Researcher: The target is a DUF2087 domain-containing protein from Lactobacillus amylovorus: MNIDNFFKNGKLIVIPRKKKAKEELFHILASKFQYDKSYNEKEVNNILVKTYDDYALLRRYLVDTGYLKRDLYGKHYWRIKKSK

The starting minibinder is: DRILKYITKIIKFFDNEEIKKEVKKLFSKILDGVLKGDDDKYDDAVIELGDFVYENFKEFFEEILPYLQRVFSLLSDSPDKEEIREIKKELRN

Predicted structure:
Amino acid sequence: MNIDNFFKNGKLIVIPRKKKAKEELFHILASKFQYDKSYNEKEVNNILVKTYDDYALLRRYLVDTGYLKRDLYGKHYWRIKKSK
Amino acid sequence: DRILKYITKIIKFFDNEEIKKEVKKLFSKILDGVLKGDDDKYDDAVIELGDFVYENFKEFFEEILPYLQRVFSLLSDSPDKEEIREIKKELRN
Repeated sequence: MNIDNFFKNGKLIVIPRKKKAKEELFHILASKFQYDKSYNEKEVNNILVKTYDDYALLRRYLVDTGYLKRDLYGKHYWRIKKSK
Repeated sequence: DRILKYITKIIKFFDNEEIKKEVKKLFSKILDGVLKGDDDKYDDAVIELGDFVYENFKEFFEEILPYLQRVFSLLSDSPDKEEIREIKKELRN
């Protein structure tokens, strides 16, 4: 399956339901963030909204899957290097 | 209710009845994927709808896309199957 089929003009149509496609999507989304940089929530949202209108859903998935980490109050976000 | 509201808004973007019929058919396929828990059917039908809208309505794609994304986000929240069946019934009207 080609993850590009879920995009039109750089916009994501849907978060795929198939597990492999979903994981590939979040790997791509994580690549939009720099390592060793602290982001506030607005900055994270501004990056994600370029891909999908429901950026909060994407942000939650990225944190839940471990591609991003946030502090207790959600004021700071960091990209995490995931092992395979 | 909210899912049907956004689907209805999407359908109203189209003036041609044959196009409305095709869009309703594609939404019915997507909803079948949800009802059956068939992730392949769901993903394939969503891609087909996205391709249809993009290829045939490029000028309006950016206007339609947020409503499509909203429908799919709401479907991701696992609405109950009775709600999905009611939406399919309404699409036949």

Where do they meet?

Modeller: Binder helices 3 and 4 lie against a mostly loop surface, including the target's hydrophobic Ile13 and Val14 and basic Lys8, Arg17 and Lys18. All structures and binding effects here are computed, with none tested experimentally. Residues are the binder's unless assigned to the target.

Researcher: Asp51 forms a salt bridge with target Lys8, and Pro66 grazes target Asp53. What does D51Q/P66A do?

Modeller: The modelled interface deteriorates, and no reliable pose emerges. Losing the charge pair is a plausible cause, though neither swap is isolated.

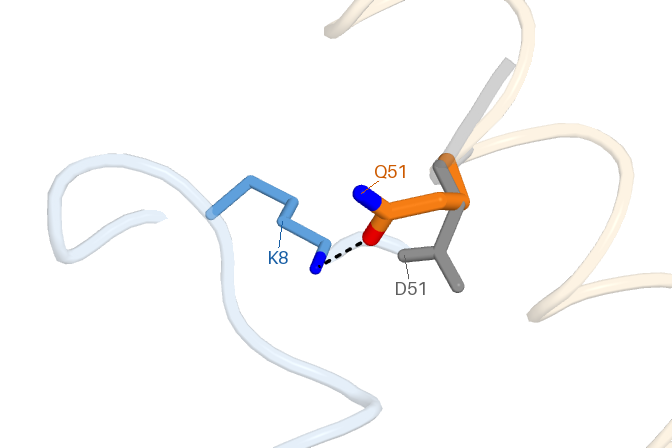
D51Q beside target Lys8, with the old side chain gray, the new one orange and target residues blue. In every panel, a dashed line is a polar contact in that particular model; the description keeps to bonds found in a majority of the models.

Researcher: And E62N/P66K? Glu62 only brushes target Asn9, as Pro66 does target Asp53.

Modeller: Predicted binding is about the same. Asn62 finds no lasting partner and Lys66 still only skims target Asp53, suggesting both are peripheral here.

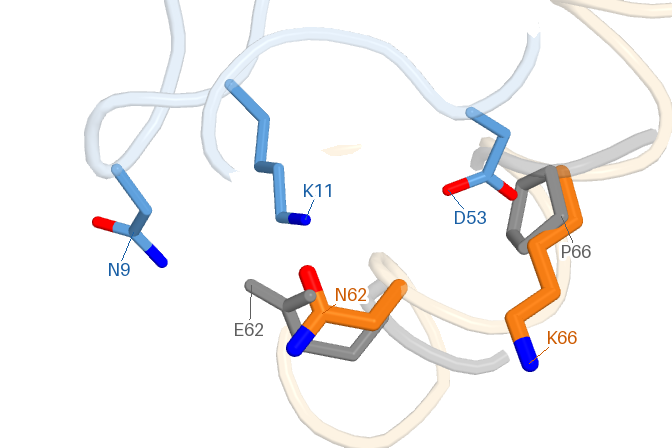
E62N/P66K with target Asn9, Lys11 and Asp53.

Researcher: What about R92L, in helix 5, where Arg92 has no stable target contact?

Modeller: It makes little difference, so the starting design remains the current lead. Leucine likewise sits away from the target.

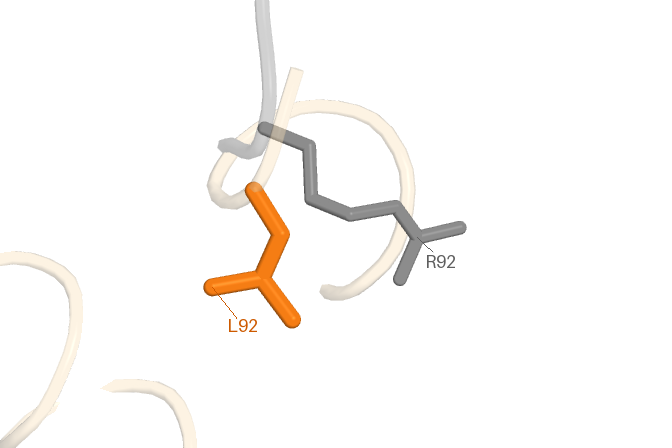
R92L, with no target residue near enough to draw.

Researcher: Asp43 rests against target Phe6, Pro16, Arg17 and Lys18, hydrogen bonding to the backbone of the latter two. Phe61 touches target Lys8. How does D43N/F61V fare?

Modeller: It is expected to hurt badly, leaving the binder's placement uncertain. Asparagine may accept those backbone bonds less well, and valine may be too short to reach the lysine.

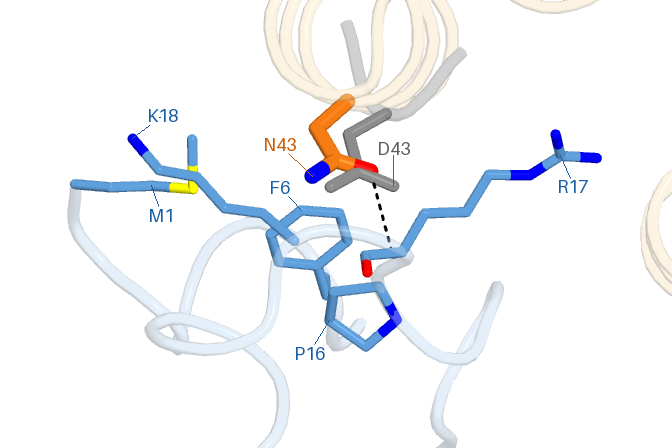
D43N among target Phe6, Pro16, Arg17 and Lys18.

Researcher: D39E lengthens an acid lying against target Arg17 and Lys18. What happens?

Modeller: The modelled interface deteriorates, with no dependable pose. Since the charge is unchanged, side-chain length probably matters here.

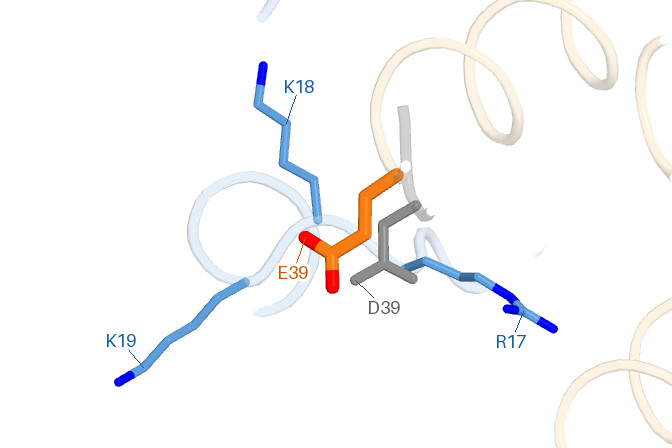
D39E near target Arg17, Lys18 and Lys19.

Researcher: F61Y/S73Q changes helix 4, where Phe61 meets target Lys8 and Ser73 hydrogen bonds to target Asp54. The result?

Modeller: The modelled interface improves, and this variant becomes the current lead. Tyr61 keeps the lysine contact, while Gln73 bonds to target Tyr52 instead. Glutamine's reach may suit that spot, but either swap could be responsible.

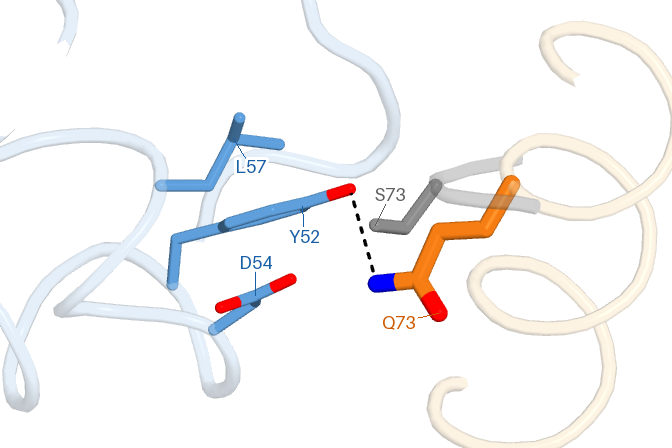
S73Q with target Tyr52, Asp54 and Leu57.

Researcher: In helix 3, Tyr42 lies against target Val14 and Arg17, and Asp44 scarcely reaches target Met1. What of Y42F/D44Y?

Modeller: The pair is expected to help, and both are carried forward. Phe42 keeps the arginine contact and Tyr44 settles against target Met1. Target Arg17 gains a salt bridge with Asp39 and bonds to the backbone of Ser76 instead of Leu75. Either the added packing or this rearrangement could explain the gain.

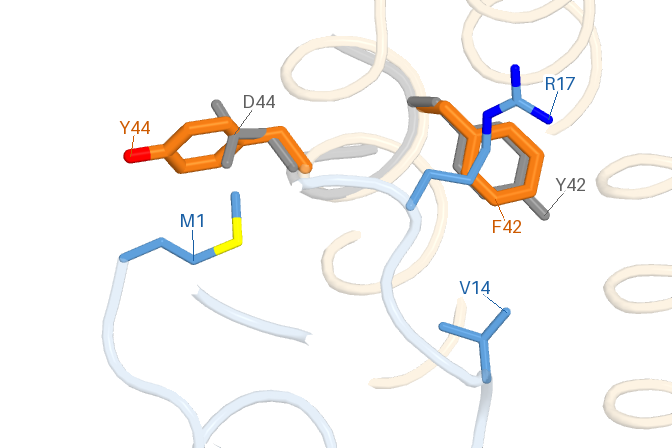
Y42F/D44Y with target Met1, Val14 and Arg17.

Researcher: T8N/Y44K replaces that tyrosine on target Met1, plus Thr8, which has no persistent target contact. Any effect?

Modeller: The prediction holds level, and the current lead stays. Asn8 remains uninvolved and Lys44 still meets target Met1, so a ring seems unnecessary there.

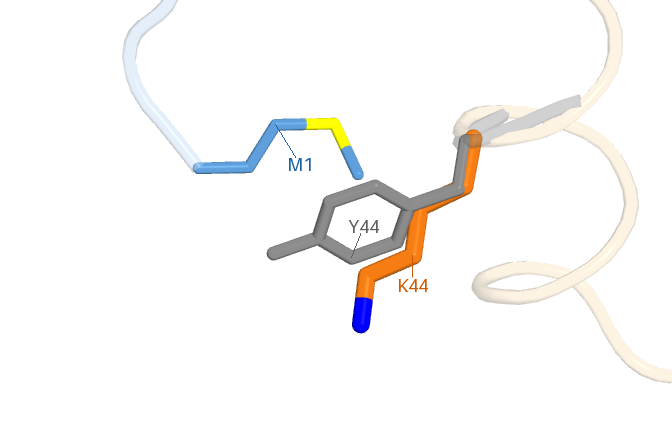
Y44K beside target Met1.

Researcher: And Y44I/G50L? Tyr44 contacts target Met1, while Gly50 just grazes target Ile13.

Modeller: The modelled interface deteriorates sharply. Both new side chains pack against those partners, but Leu65 loses target Lys11, and Gln69 leaves target Tyr52 and moves its backbone bond from target Leu12 to Ile13. Leucine's bulk may displace its neighbours.

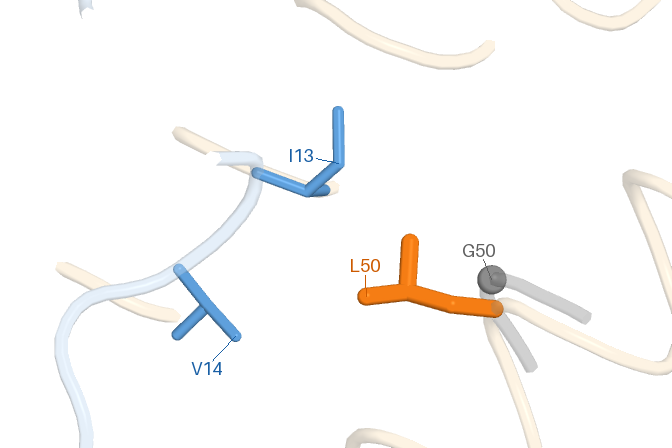
G50L with target Ile13 and Val14.

Researcher: D43V/L75F alters the aspartate bonded to the target backbone, and Leu75, now without a regular partner. What follows?

Modeller: This is expected to hurt greatly, and no trustworthy pose results. Valine's side chain cannot hydrogen bond, a likely cause, although Phe75 may contribute.

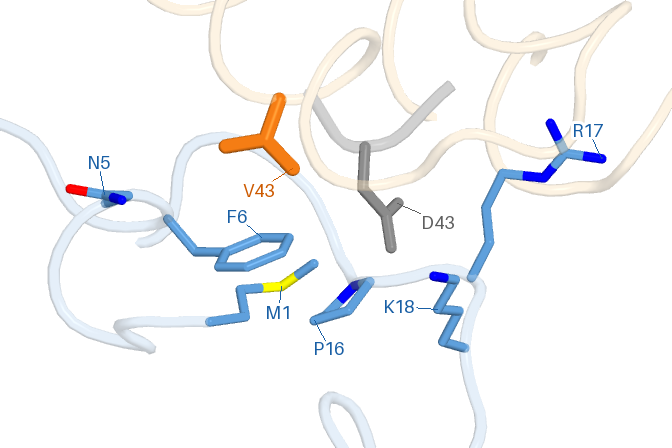
D43V among target Phe6, Pro16, Arg17 and Lys18.

Researcher: What about D43I/Y44F, at that same aspartate and the tyrosine touching target Met1?

Modeller: The modelled interface deteriorates severely, with placement unresolved. Since position 44 tolerates lysine, suspicion falls mainly on removing the aspartate's hydrogen bonds.

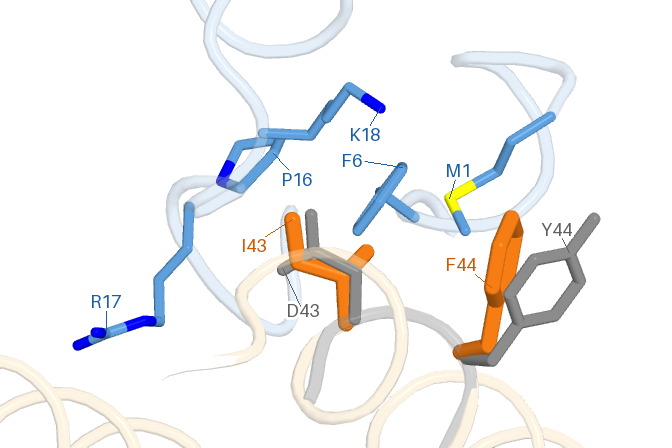
D43I/Y44F laid onto the earlier pose, with target Met1, Phe6, Pro16, Arg17 and Lys18.

Researcher: Y44M/Y61V replaces the tyrosines on target Met1 and Lys8, respectively. How does it compare?

Modeller: It is expected to hurt considerably. Met44 keeps its contact, but Val61 loses hold of the target, Tyr54 loses target Asn9, and Ser76's backbone releases target Arg17. Both variants containing Val61 fare poorly, suggesting a ring supports this edge.

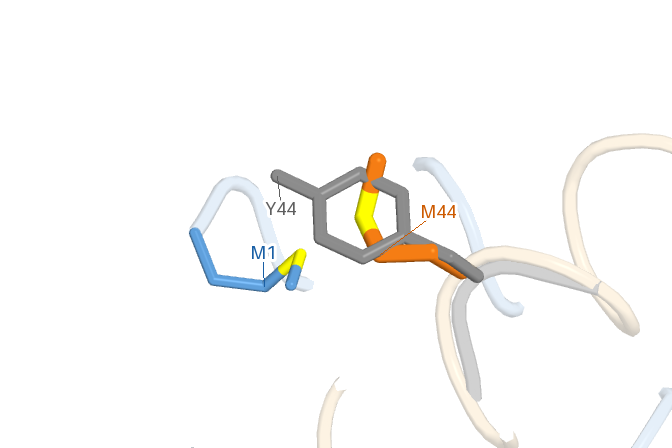
Y44M beside target Met1.

Researcher: Val46 sits against target Val14, and Phe72 against target Ile13 and Val14. What does V46K/F72Y give?

Modeller: The modelled interface deteriorates drastically. The binder shifts, with Lys46 bonding to the backbone of target Asp64 and Tyr72 hardly reaching that residue. Contacts with target Met1, Lys8 and Lys11 are lost. The hydrophobic patch probably rejects the added bulk and polarity.

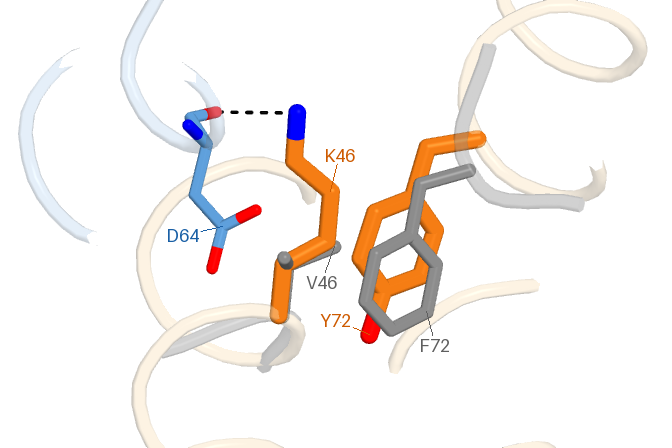
V46K/F72Y near target Asp64, with the old binder laid onto the new pose.

Researcher: Asp40 pairs with target Lys18. Gln69 bonds to target Leu12's backbone and touches target Ile13 and Tyr52. And with D40L/Q69L?

Modeller: Those swaps are expected to hurt heavily, and the pose becomes uncertain. Leucine can supply neither the salt bridge nor the hydrogen bond, so either loss could matter.

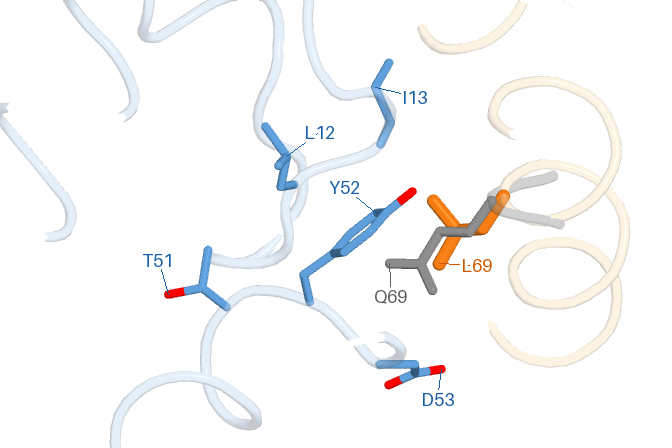
Q69L with target Leu12, Ile13, Tyr52 and Asp53.

Researcher: V46A trims the side chain resting on target Val14. What happens?

Modeller: The modelled interface improves, making this the current lead. Ala46 still touches target Val14. Glu62 now meets target Lys11 and Pro66 target Asp53, while Leu65 and Gln69 come off target Ile13. A smaller residue may let the helices settle more favorably.

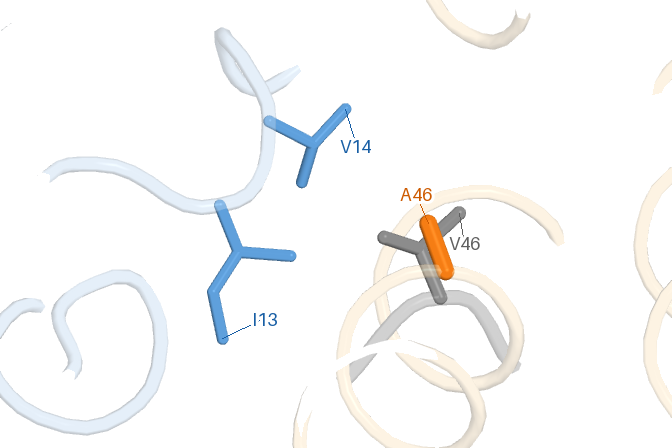
V46A beside target Ile13 and Val14.

Researcher: How about D39K/F72P? Asp39 pairs with target Arg17, and Phe72 covers target Ile13 and Val14.

Modeller: It is expected to hurt severely, with no credible pose. Lysine probably repels the basic patch, while proline removes the ring and may distort helix 4.

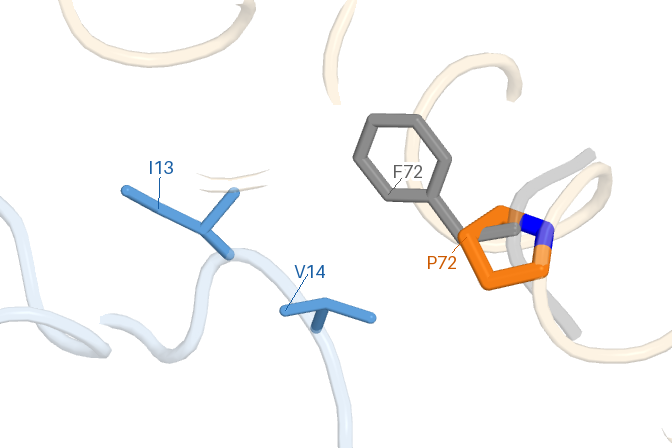
F72P laid onto the earlier pose, with target Ile13 and Val14.

Researcher: Asp43 bonds to the backbone of target Arg17 and Lys18, and Ser76 touches and hydrogen bonds to that arginine. What does D43N/S76D do?

Modeller: The modelled interface deteriorates. Asn43 keeps only the bond to target Arg17, and Tyr54 loses its bond to target Asn9. New salt bridges, from Asp76 to target Arg17 and Glu62 to target Lys11, apparently cannot compensate.

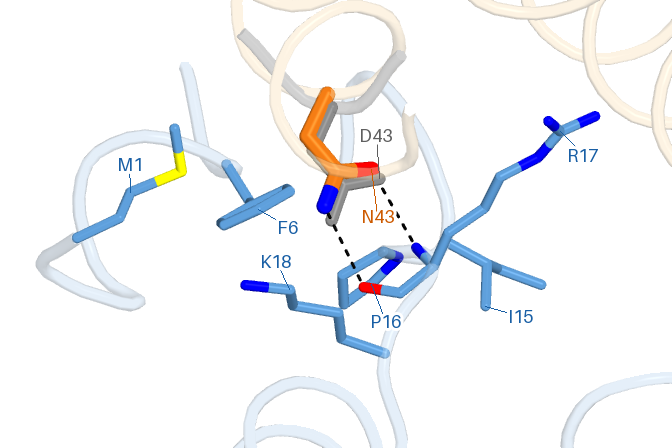
D43N among target Met1, Phe6, Pro16, Arg17 and Lys18.

Researcher: Which design comes out best overall?

Modeller: The one carrying Y42F/D44Y/V46A/F61Y/S73Q, whose modelled interface improves greatly over the start and is confidently placed: DRILKYITKIIKFFDNEEIKKEVKKLFSKILDGVLKGDDDKFDYAAIELGDFVYENFKEFYEEILPYLQRVFQLLSDSPDKEEIREIKKELRN

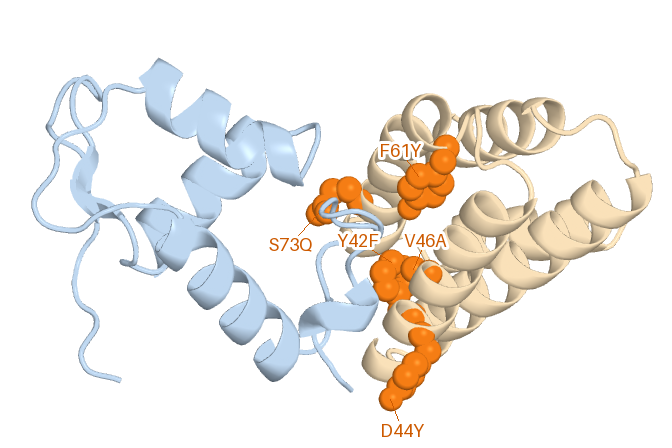
The final complex, target pale blue and binder pale orange, with changed side chains as orange spheres.

Researcher: So what does this target want from a binder?

Modeller: The predictions favor aspartate at 43, bonded to the backbone of target Arg17 and Lys18. Every variant replacing it does worse, though each includes another swap. They also favor aspartates at 39, 40 and 51 facing the target's basic residues, and glutamine at 69 to engage its backbone.

Over target Ile13 and Val14, the preference is for Phe72 and small residues nearby: alanine at 46, the only gain traced to a single swap, and probably glycine at 50. Position 61 appears to need an aromatic ring against target Lys8, whereas 44 can meet target Met1 with tyrosine or lysine. Phe42 and Gln73 belong to favorable pairs, with their own contributions unknown.

The models argue against crowding or charging the hydrophobic patch, lengthening or reversing the charge of Asp39, and trading backbone-binding polar groups for hydrophobic ones.